The target is a BLUF domain-containing protein from Roseobacteraceae.

Target sequence: MLFFLVYRSTAVVPQRSAYEALIYLQARDRNAKKEITGYLHRECQFYVQYLEGPENVIKDLMRTIDRDWRHKDVQELFHGHVSARRFPGWDMAFTDAETSSFRARQVVLGSEPDISKASTEKILEFMDETALSEKARLMAYTK

Starting binder sequence: SEQEEKDMKFFQVVMEYGFLSKALKILIKEDKKFEPFYKEMDKIWKDHEDGKIDNDQALDKFAKLIKDIREEAKK

Folding the sequences together gives this model.
Amino acid sequence: MLFFLVYRSTAVVPQRSAYEALIYLQARDRNAKKEITGYLHRECQFYVQYLEGPENVIKDLMRTIDRDWRHKDVQELFHGHVSARRFPGWDMAFTDAETSSFRARQVVLGSEPDISKASTEKILEFMDETALSEKARLMAYTK
Amino acid sequence: SEQEEKDMKFFQVVMEYGFLSKALKILIKEDKKFEPFYKEMDKIWKDHEDGKIDNDQALDKFAKLIKDIREEAKK
Repeated sequence: MLFFLVYRSTAVVPQRSAYEALIYLQARDRNAKKEITGYLHRECQFYVQYLEGPENVIKDLMRTIDRDWRHKDVQELFHGHVSARRFPGWDMAFTDAETSSFRARQVVLGSEPDISKASTEKILEFMDETALSEKARLMAYTK
Repeated sequence: SEQEEKDMKFFQVVMEYGFLSKALKILIKEDKKFEPFYKEMDKIWKDHEDGKIDNDQALDKFAKLIKDIREEAKK
């Protein structure tokens, strides 16, 4: 049984800065060693992140995330348990609005475009769809 | 199966290379001291393409490279 958690936060660091690049690199190194998979997305000033793995490991990681100076106003949106990973093989996926914009997609769908007001369900749906398209693109590149 | 496990590991190699390349381009733009890491990343990728190292070896080398980049960034 795996634990999962979704949170939103306000980024303190500039988009596409060295500080942001180090967030993603550090997360991938850490997550590979701790059986964590997940998805981090930057939309304007907001981060949203999905984390899944062993419950105690995820809860311990959240204490570190809560204290990270690179963002503020960390707010848990949802947590629960799953029998299978949502993002298997993604030690930490990272996308920003240049790769796939939550706002742009919701405008096309006629849904709430502000990620700070969007439901957890819409955020997860966005992550699922973006992860599938990125996986397909990457696997096509290797064929 | 063994083939499915190999395919997942290869996917991870491709992901590590892509994300690491993106991160290093950002880091190098801000400080050229990160340039040698890009060359090291490309060598790992080419050695993997050439069959000189397998998926596990490539992942191990990318993981070490990430640690080295993080240490350099703290200086």

None of these binders has been made or tested, so every structure and outcome here is computed rather than measured.

What does the mutation Glu16→Ser, in the binder's first helix, do to binding?

Prediction: The variant is predicted to bind far more tightly than the starting design. Glu16 forms a salt bridge with the target's Arg28 but also lies near the negatively charged Asp91. Serine hydrogen-bonds to Arg28 without carrying a charge, so the gain probably comes from relieving repulsion while keeping a polar contact. This variant becomes the parent, the design on which further mutations are made.

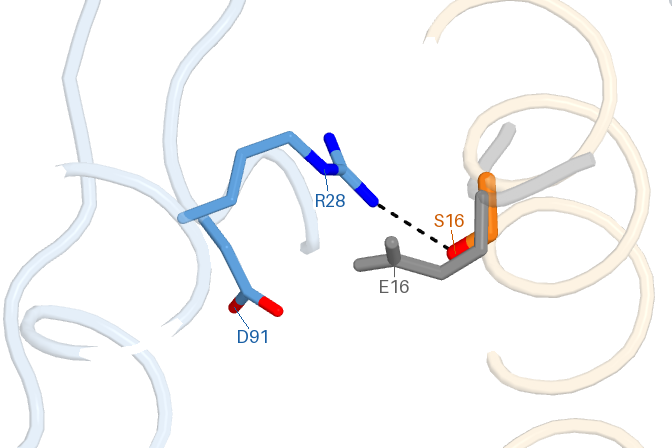
Glu16→Ser, with the old side chain in gray, the new one in orange and the target's Arg28 and Asp91 in blue. Only one of the repeated predictions is pictured each time, with dashes for its possible hydrogen bonds; the description keeps to bonds found in a majority of the models.

How does the parent respond to Trp45→Ser in its second helix?

Prediction: Predicted binding is essentially unchanged. Trp45 rests against the target's Thr142, whereas serine makes no consistent contact with the target. That contact appears to contribute little despite the size of the ring, and the parent keeps Trp45.

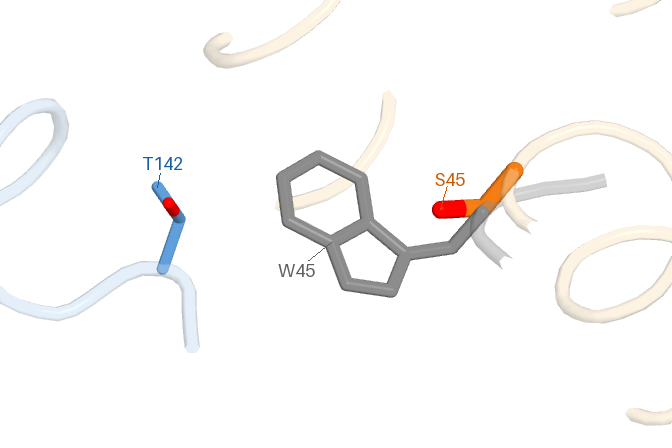
Trp45→Ser, shown with the target's Thr142.

What happens with Met15→Glu in the first helix?

Prediction: Predicted affinity is much higher. Met15 lies against the target's Trp90. Glutamate preserves that contact, reaches the target's Leu138 and forms a salt bridge with its Arg28. Elsewhere, the binder's Ser16 loses its hydrogen bond to Arg28, its Trp45 leaves Thr142, and its Arg70 settles against the target's Asp29. The likely lesson is that an acidic partner for Arg28 is better placed at position 15 than at 16. Glu15 joins Ser16 in the parent.

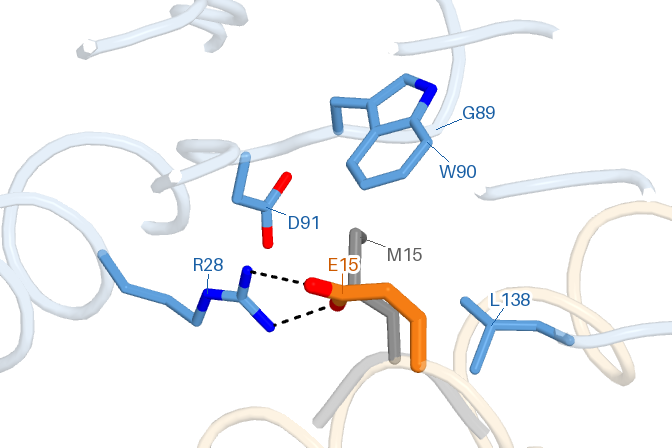
Met15→Glu among the target's Arg28, Trp90, Asp91 and Leu138.

What is the effect of Phe19→Lys, one turn along the same helix?

Prediction: This mutation is predicted to destabilize the complex severely. In the parent, the ring of Phe19 nestles against the target's Tyr24, Leu25 and Arg28. The lysine variant cannot be placed reliably on the target, so its contacts are unknown. Plausibly, it strips away hydrophobic packing and brings a positive charge next to Arg28. Phe19 stays.

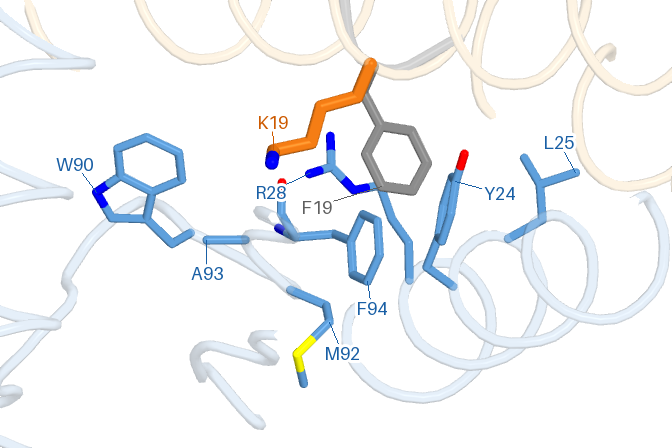
Phe19→Lys laid onto the parent's pose, with target residues including Tyr24, Leu25, Arg28 and Trp90.

How does Ile26→Arg in the first helix compare with the parent?

Prediction: Predicted binding is reduced. Like isoleucine, arginine touches the target's Arg16, Ser17 and Ala21, and it adds salt bridges to Glu20 and Asp96 and a hydrogen bond to Tyr24. However, the binder's Glu30 loses its hydrogen bond to the backbone of the target's Ala18. That loss, or the cost of desolvating and ordering a long charged side chain, may outweigh the additions. The parent retains Ile26.

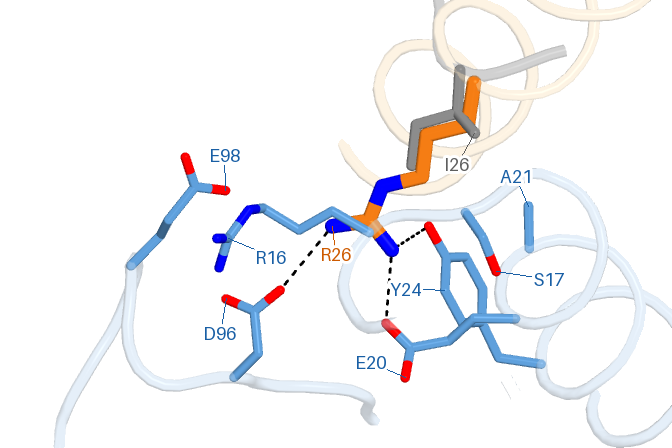
Ile26→Arg with the target's Arg16, Ser17, Glu20, Ala21, Tyr24 and Asp96.

What follows from Ala73→Ile in the third helix?

Prediction: The variant is predicted to bind more weakly. Both side chains meet the target's Leu22. Elsewhere, the binder's Lys22 gains a hydrogen bond to the target's Thr99, and its Arg70 trades packing against Asp29 for packing against Leu25, while its Ile26 loses touch with Ala21. These scattered shifts suggest that the bulkier residue nudges the binder into a poorer fit. Ala73 remains.

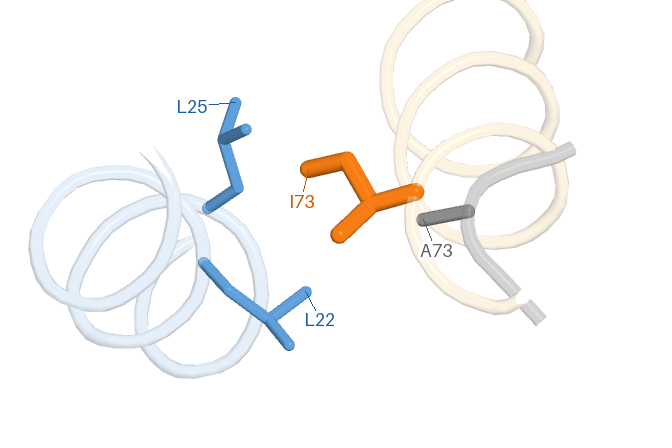
Ala73→Ile beside the target's Leu22 and Leu25.

What does Ala23→Val do in the first helix?

Prediction: Predicted affinity stays about level. Valine contacts the target's Tyr24 and Leu25, just as alanine does. The binder's Phe19 now also reaches the target's Phe94, and its Ile69 and Arg70 reach Leu25, but the added contacts bring no clear benefit. The mutation is not carried forward.

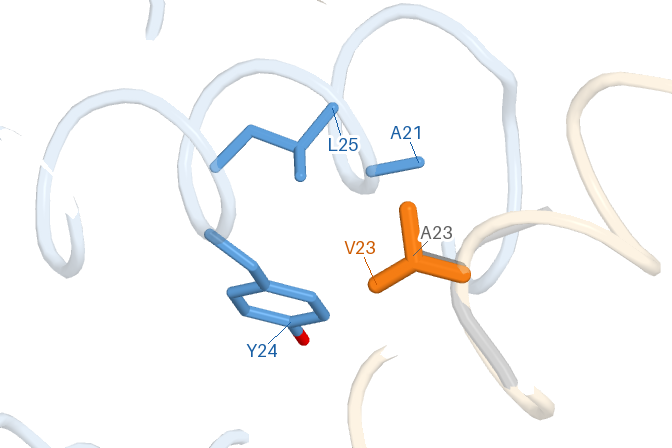
Ala23→Val with the target's Ala21, Tyr24 and Leu25.

How does Glu30→Met, near the end of the first helix, affect the complex?

Prediction: It is predicted to weaken binding. Glu30 sits against the target's Ala18 and hydrogen-bonds to its backbone. Methionine keeps the packing but loses the bond. A carboxylate is a good partner for the exposed backbone amides at the start of a helix, which may be why a nonpolar side chain falls short here. The parent keeps Glu30.

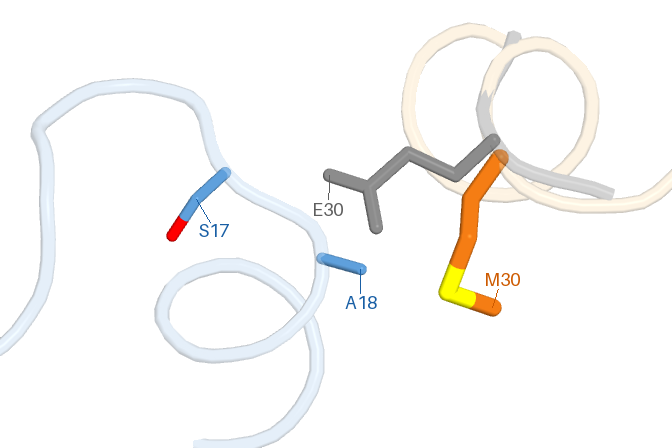
Glu30→Met next to the target's Ser17 and Ala18.

What happens when the first helix carries Leu27→Lys?

Prediction: Predicted affinity is far lower. Leu27 covers a nonpolar patch formed by the target's Ala18, Ala21 and Leu22. With lysine, no dependable bound arrangement emerges. Losing leucine's hydrophobic fit is the likely cause, and these target side chains offer nothing to offset a charge. Leu27 is retained.

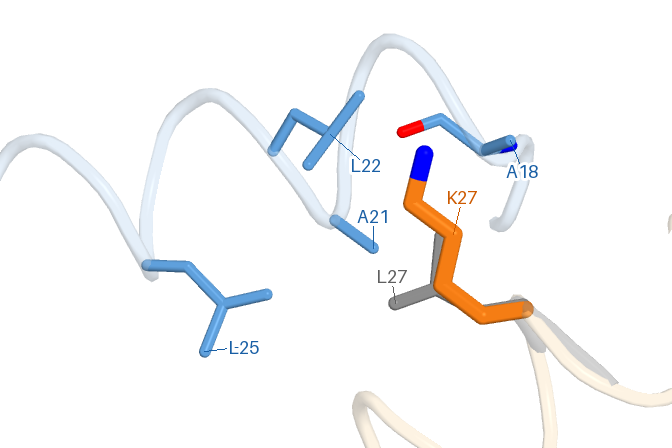
Leu27→Lys laid onto the parent's pose, with the target's Ala18, Ala21, Leu22 and Leu25.

How does the design fare with Arg70→Lys in the third helix?

Prediction: It is predicted to bind about as tightly as the parent. Lysine reproduces arginine's interactions with the target: it lies along Gln26 and Asp29, forms a salt bridge with Asp29 and sits near the like charge of Lys33. The balance of attraction and repulsion seems preserved, and the parent does not change.

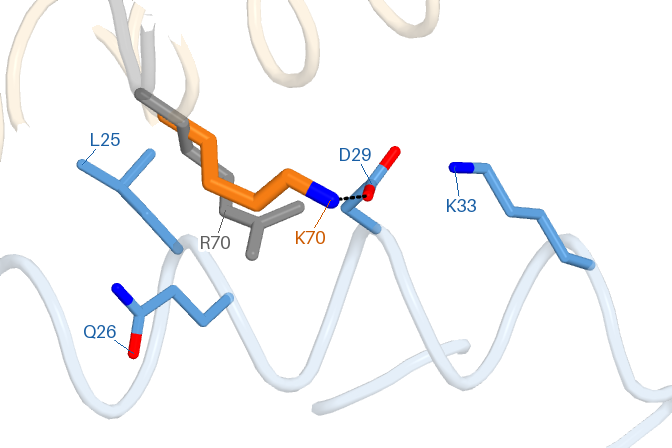
Arg70→Lys with the target's Leu25, Gln26, Asp29 and Lys33.

What comes of Lys67→His, a turn earlier in that helix?

Prediction: There is little change in predicted binding. Lys67 lies near the target's Lys33, placing positive charges close together, whereas histidine hydrogen-bonds to the target's Asp29 and Lys33. The exchange looks favorable, so the contacts do not explain the absence of a gain. Lys67 stays in the parent.

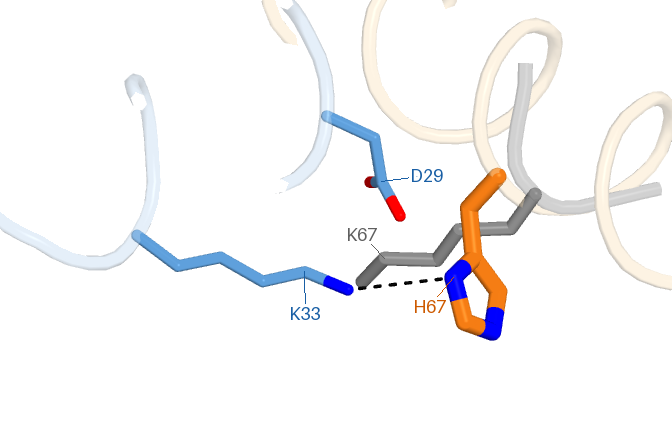
Lys67→His beside the target's Asp29 and Lys33.

What is the outcome of Ala23→Ile in the first helix?

Prediction: The complex is predicted to be about as stable as before. Isoleucine keeps alanine's contacts with the target's Tyr24 and Leu25 and extends to Ala21. As in the valine trial, the binder's Phe19 gains the target's Phe94, and its Ile69 and Arg70 gain Leu25. Position 23 apparently has room for a larger nonpolar residue without needing one, and Ala23 is kept.

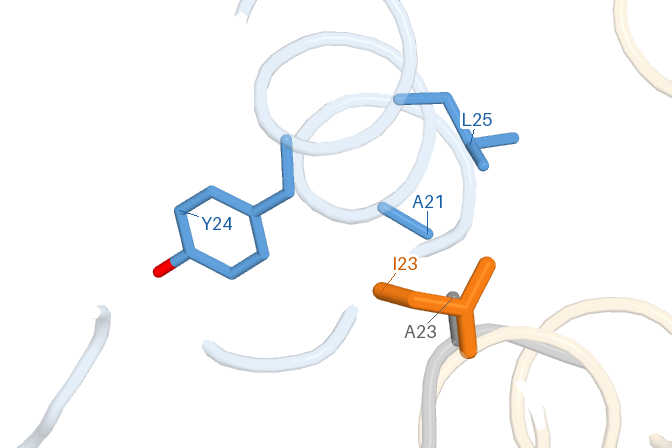
Ala23→Ile with the target's Ala21, Tyr24 and Leu25.

How does the parent respond to Leu27→Ala in its first helix?

Prediction: Predicted binding is sharply reduced. Leucine spans the target's Ala18, Ala21 and Leu22, but the alanine variant's position on the target is too uncertain to assign contacts. Since alanine introduces no charge, this trial and the lysine trial together point to the loss of leucine's nonpolar bulk as the shared problem. Leu27 stays.

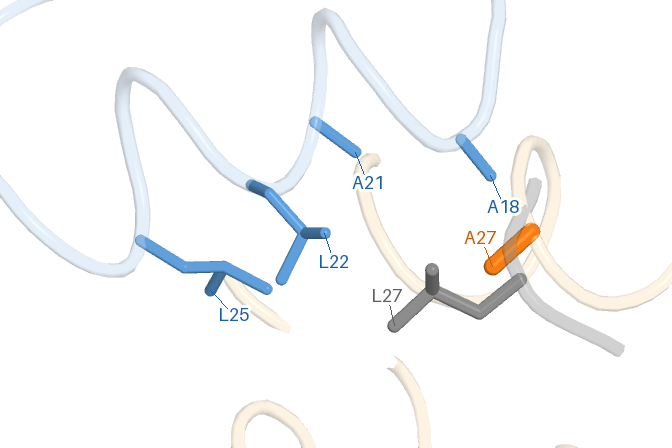
Leu27→Ala with the target's Ala18, Ala21, Leu22 and Leu25.

What does Glu15→Asp, in the first helix, do to the complex?

Prediction: Predicted affinity is about the same. Aspartate maintains the salt bridge to the target's Arg28 and the contacts with Trp90 and Leu138, and adds a hydrogen bond to Trp90. The negative charge seems to matter more than the exact length of the side chain. The parent continues with Glu15.

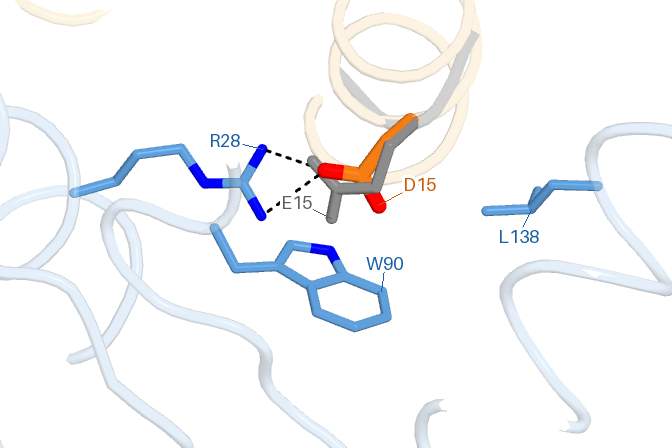
Glu15→Asp among the target's Arg28, Trp90 and Leu138.

What happens with Val14→Leu at the neighboring position?

Prediction: The mutation is predicted neither to strengthen nor to weaken binding appreciably. Valine touches the target's Leu138 and Thr142, while leucine touches only Leu138. As with Trp45→Ser, giving up a contact with Thr142 appears to cost little. Val14 remains.

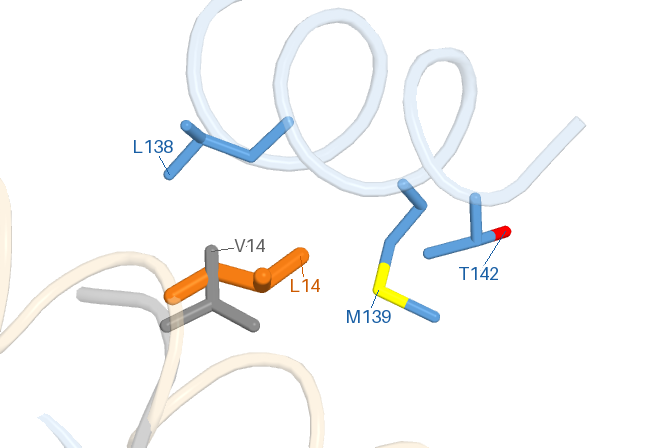
Val14→Leu with the target's Leu138, Met139 and Thr142.

What is the effect of Arg70→Leu in the third helix?

Prediction: It is predicted to stabilize the complex. Leucine gives up the salt bridge to the target's Asp29 but still lies against Gln26 and Asp29, and it gains contact with Leu25. It also removes a positive charge near the target's Lys33. Because lysine here behaves like arginine, the benefit may come from nonpolar packing, reduced repulsion or both. Leu70 is carried into the parent.

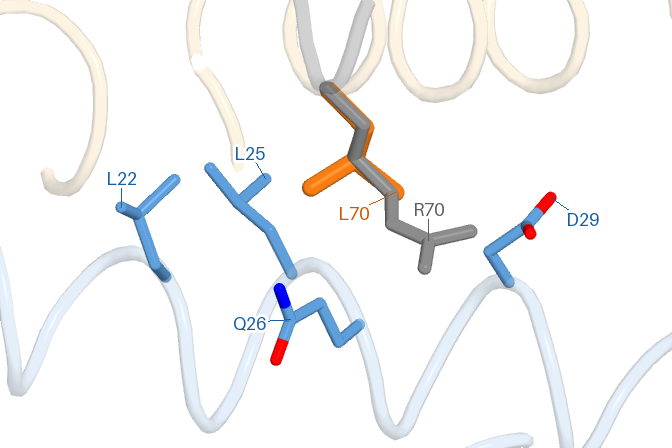
Arg70→Leu with the target's Leu22, Leu25, Gln26 and Asp29.

How does Trp45→Tyr in the second helix compare with this parent?

Prediction: Predicted binding is effectively unchanged. Neither tryptophan nor tyrosine holds a lasting contact with the target in this design, consistent with a position at the margin of the interface. Trp45 is kept.

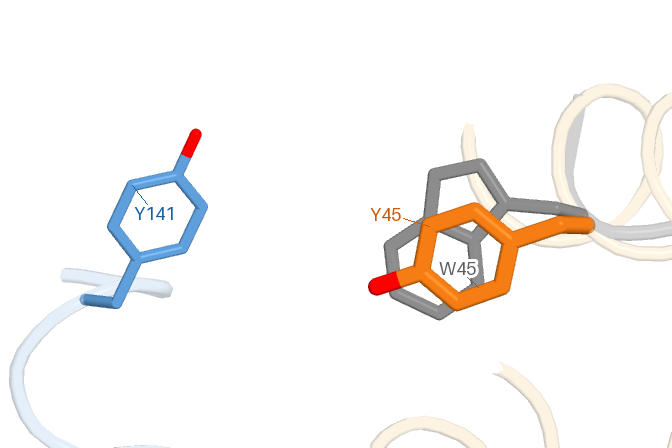
Trp45→Tyr, shown with the target's Tyr141.

Which design comes out best overall?

Prediction: The binder carrying Met15→Glu, Glu16→Ser and Arg70→Leu is predicted to bind far more tightly than the starting design, and its interface is modelled with confidence.

Its sequence: SEQEEKDMKFFQVVESYGFLSKALKILIKEDKKFEPFYKEMDKIWKDHEDGKIDNDQALDKFAKLIKDILEEAKK

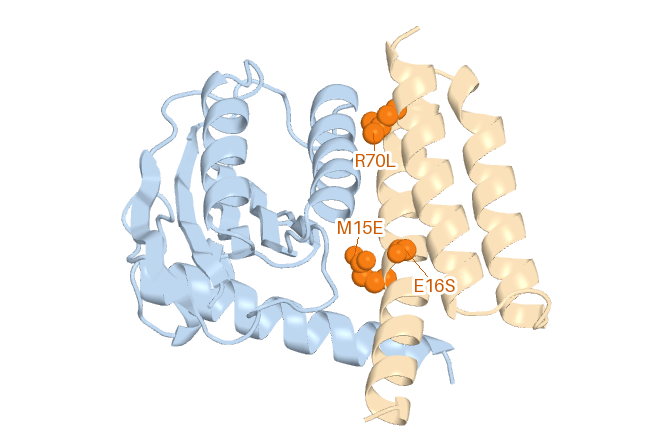
The whole final complex, with the target in pale blue, the binder in pale orange and the binder's Glu15, Ser16 and Leu70 as orange spheres.

What does this target want from a binder?

The predictions favor a hydrophobic center on the binder's first helix, with aromatic Phe19 against the target's Tyr24, Leu25 and Arg28, and Leu27 over its Ala18, Ala21 and Leu22. Lysine at either binder position, or alanine at 27, brings the largest predicted losses. Nearby, isoleucine is preferred to arginine at 26, while position 23 accepts alanine, valine or isoleucine. On the third helix, leucine is favored over a positive residue at 70, and small alanine over isoleucine at 73.

Around that center, the predictions favor carefully placed polar groups: glutamate or aspartate at 15 to pair with the target's Arg28, neutral serine rather than glutamate at 16 near its Asp91, and glutamate at 30 to hydrogen-bond to the backbone of its Ala18. Binder positions 14, 45 and 67 are indifferent to the substitutions tried. The predictions also caution against judging a residue by its salt bridges alone, since at positions 16, 26 and 70 an uncharged side chain does better than one that forms them.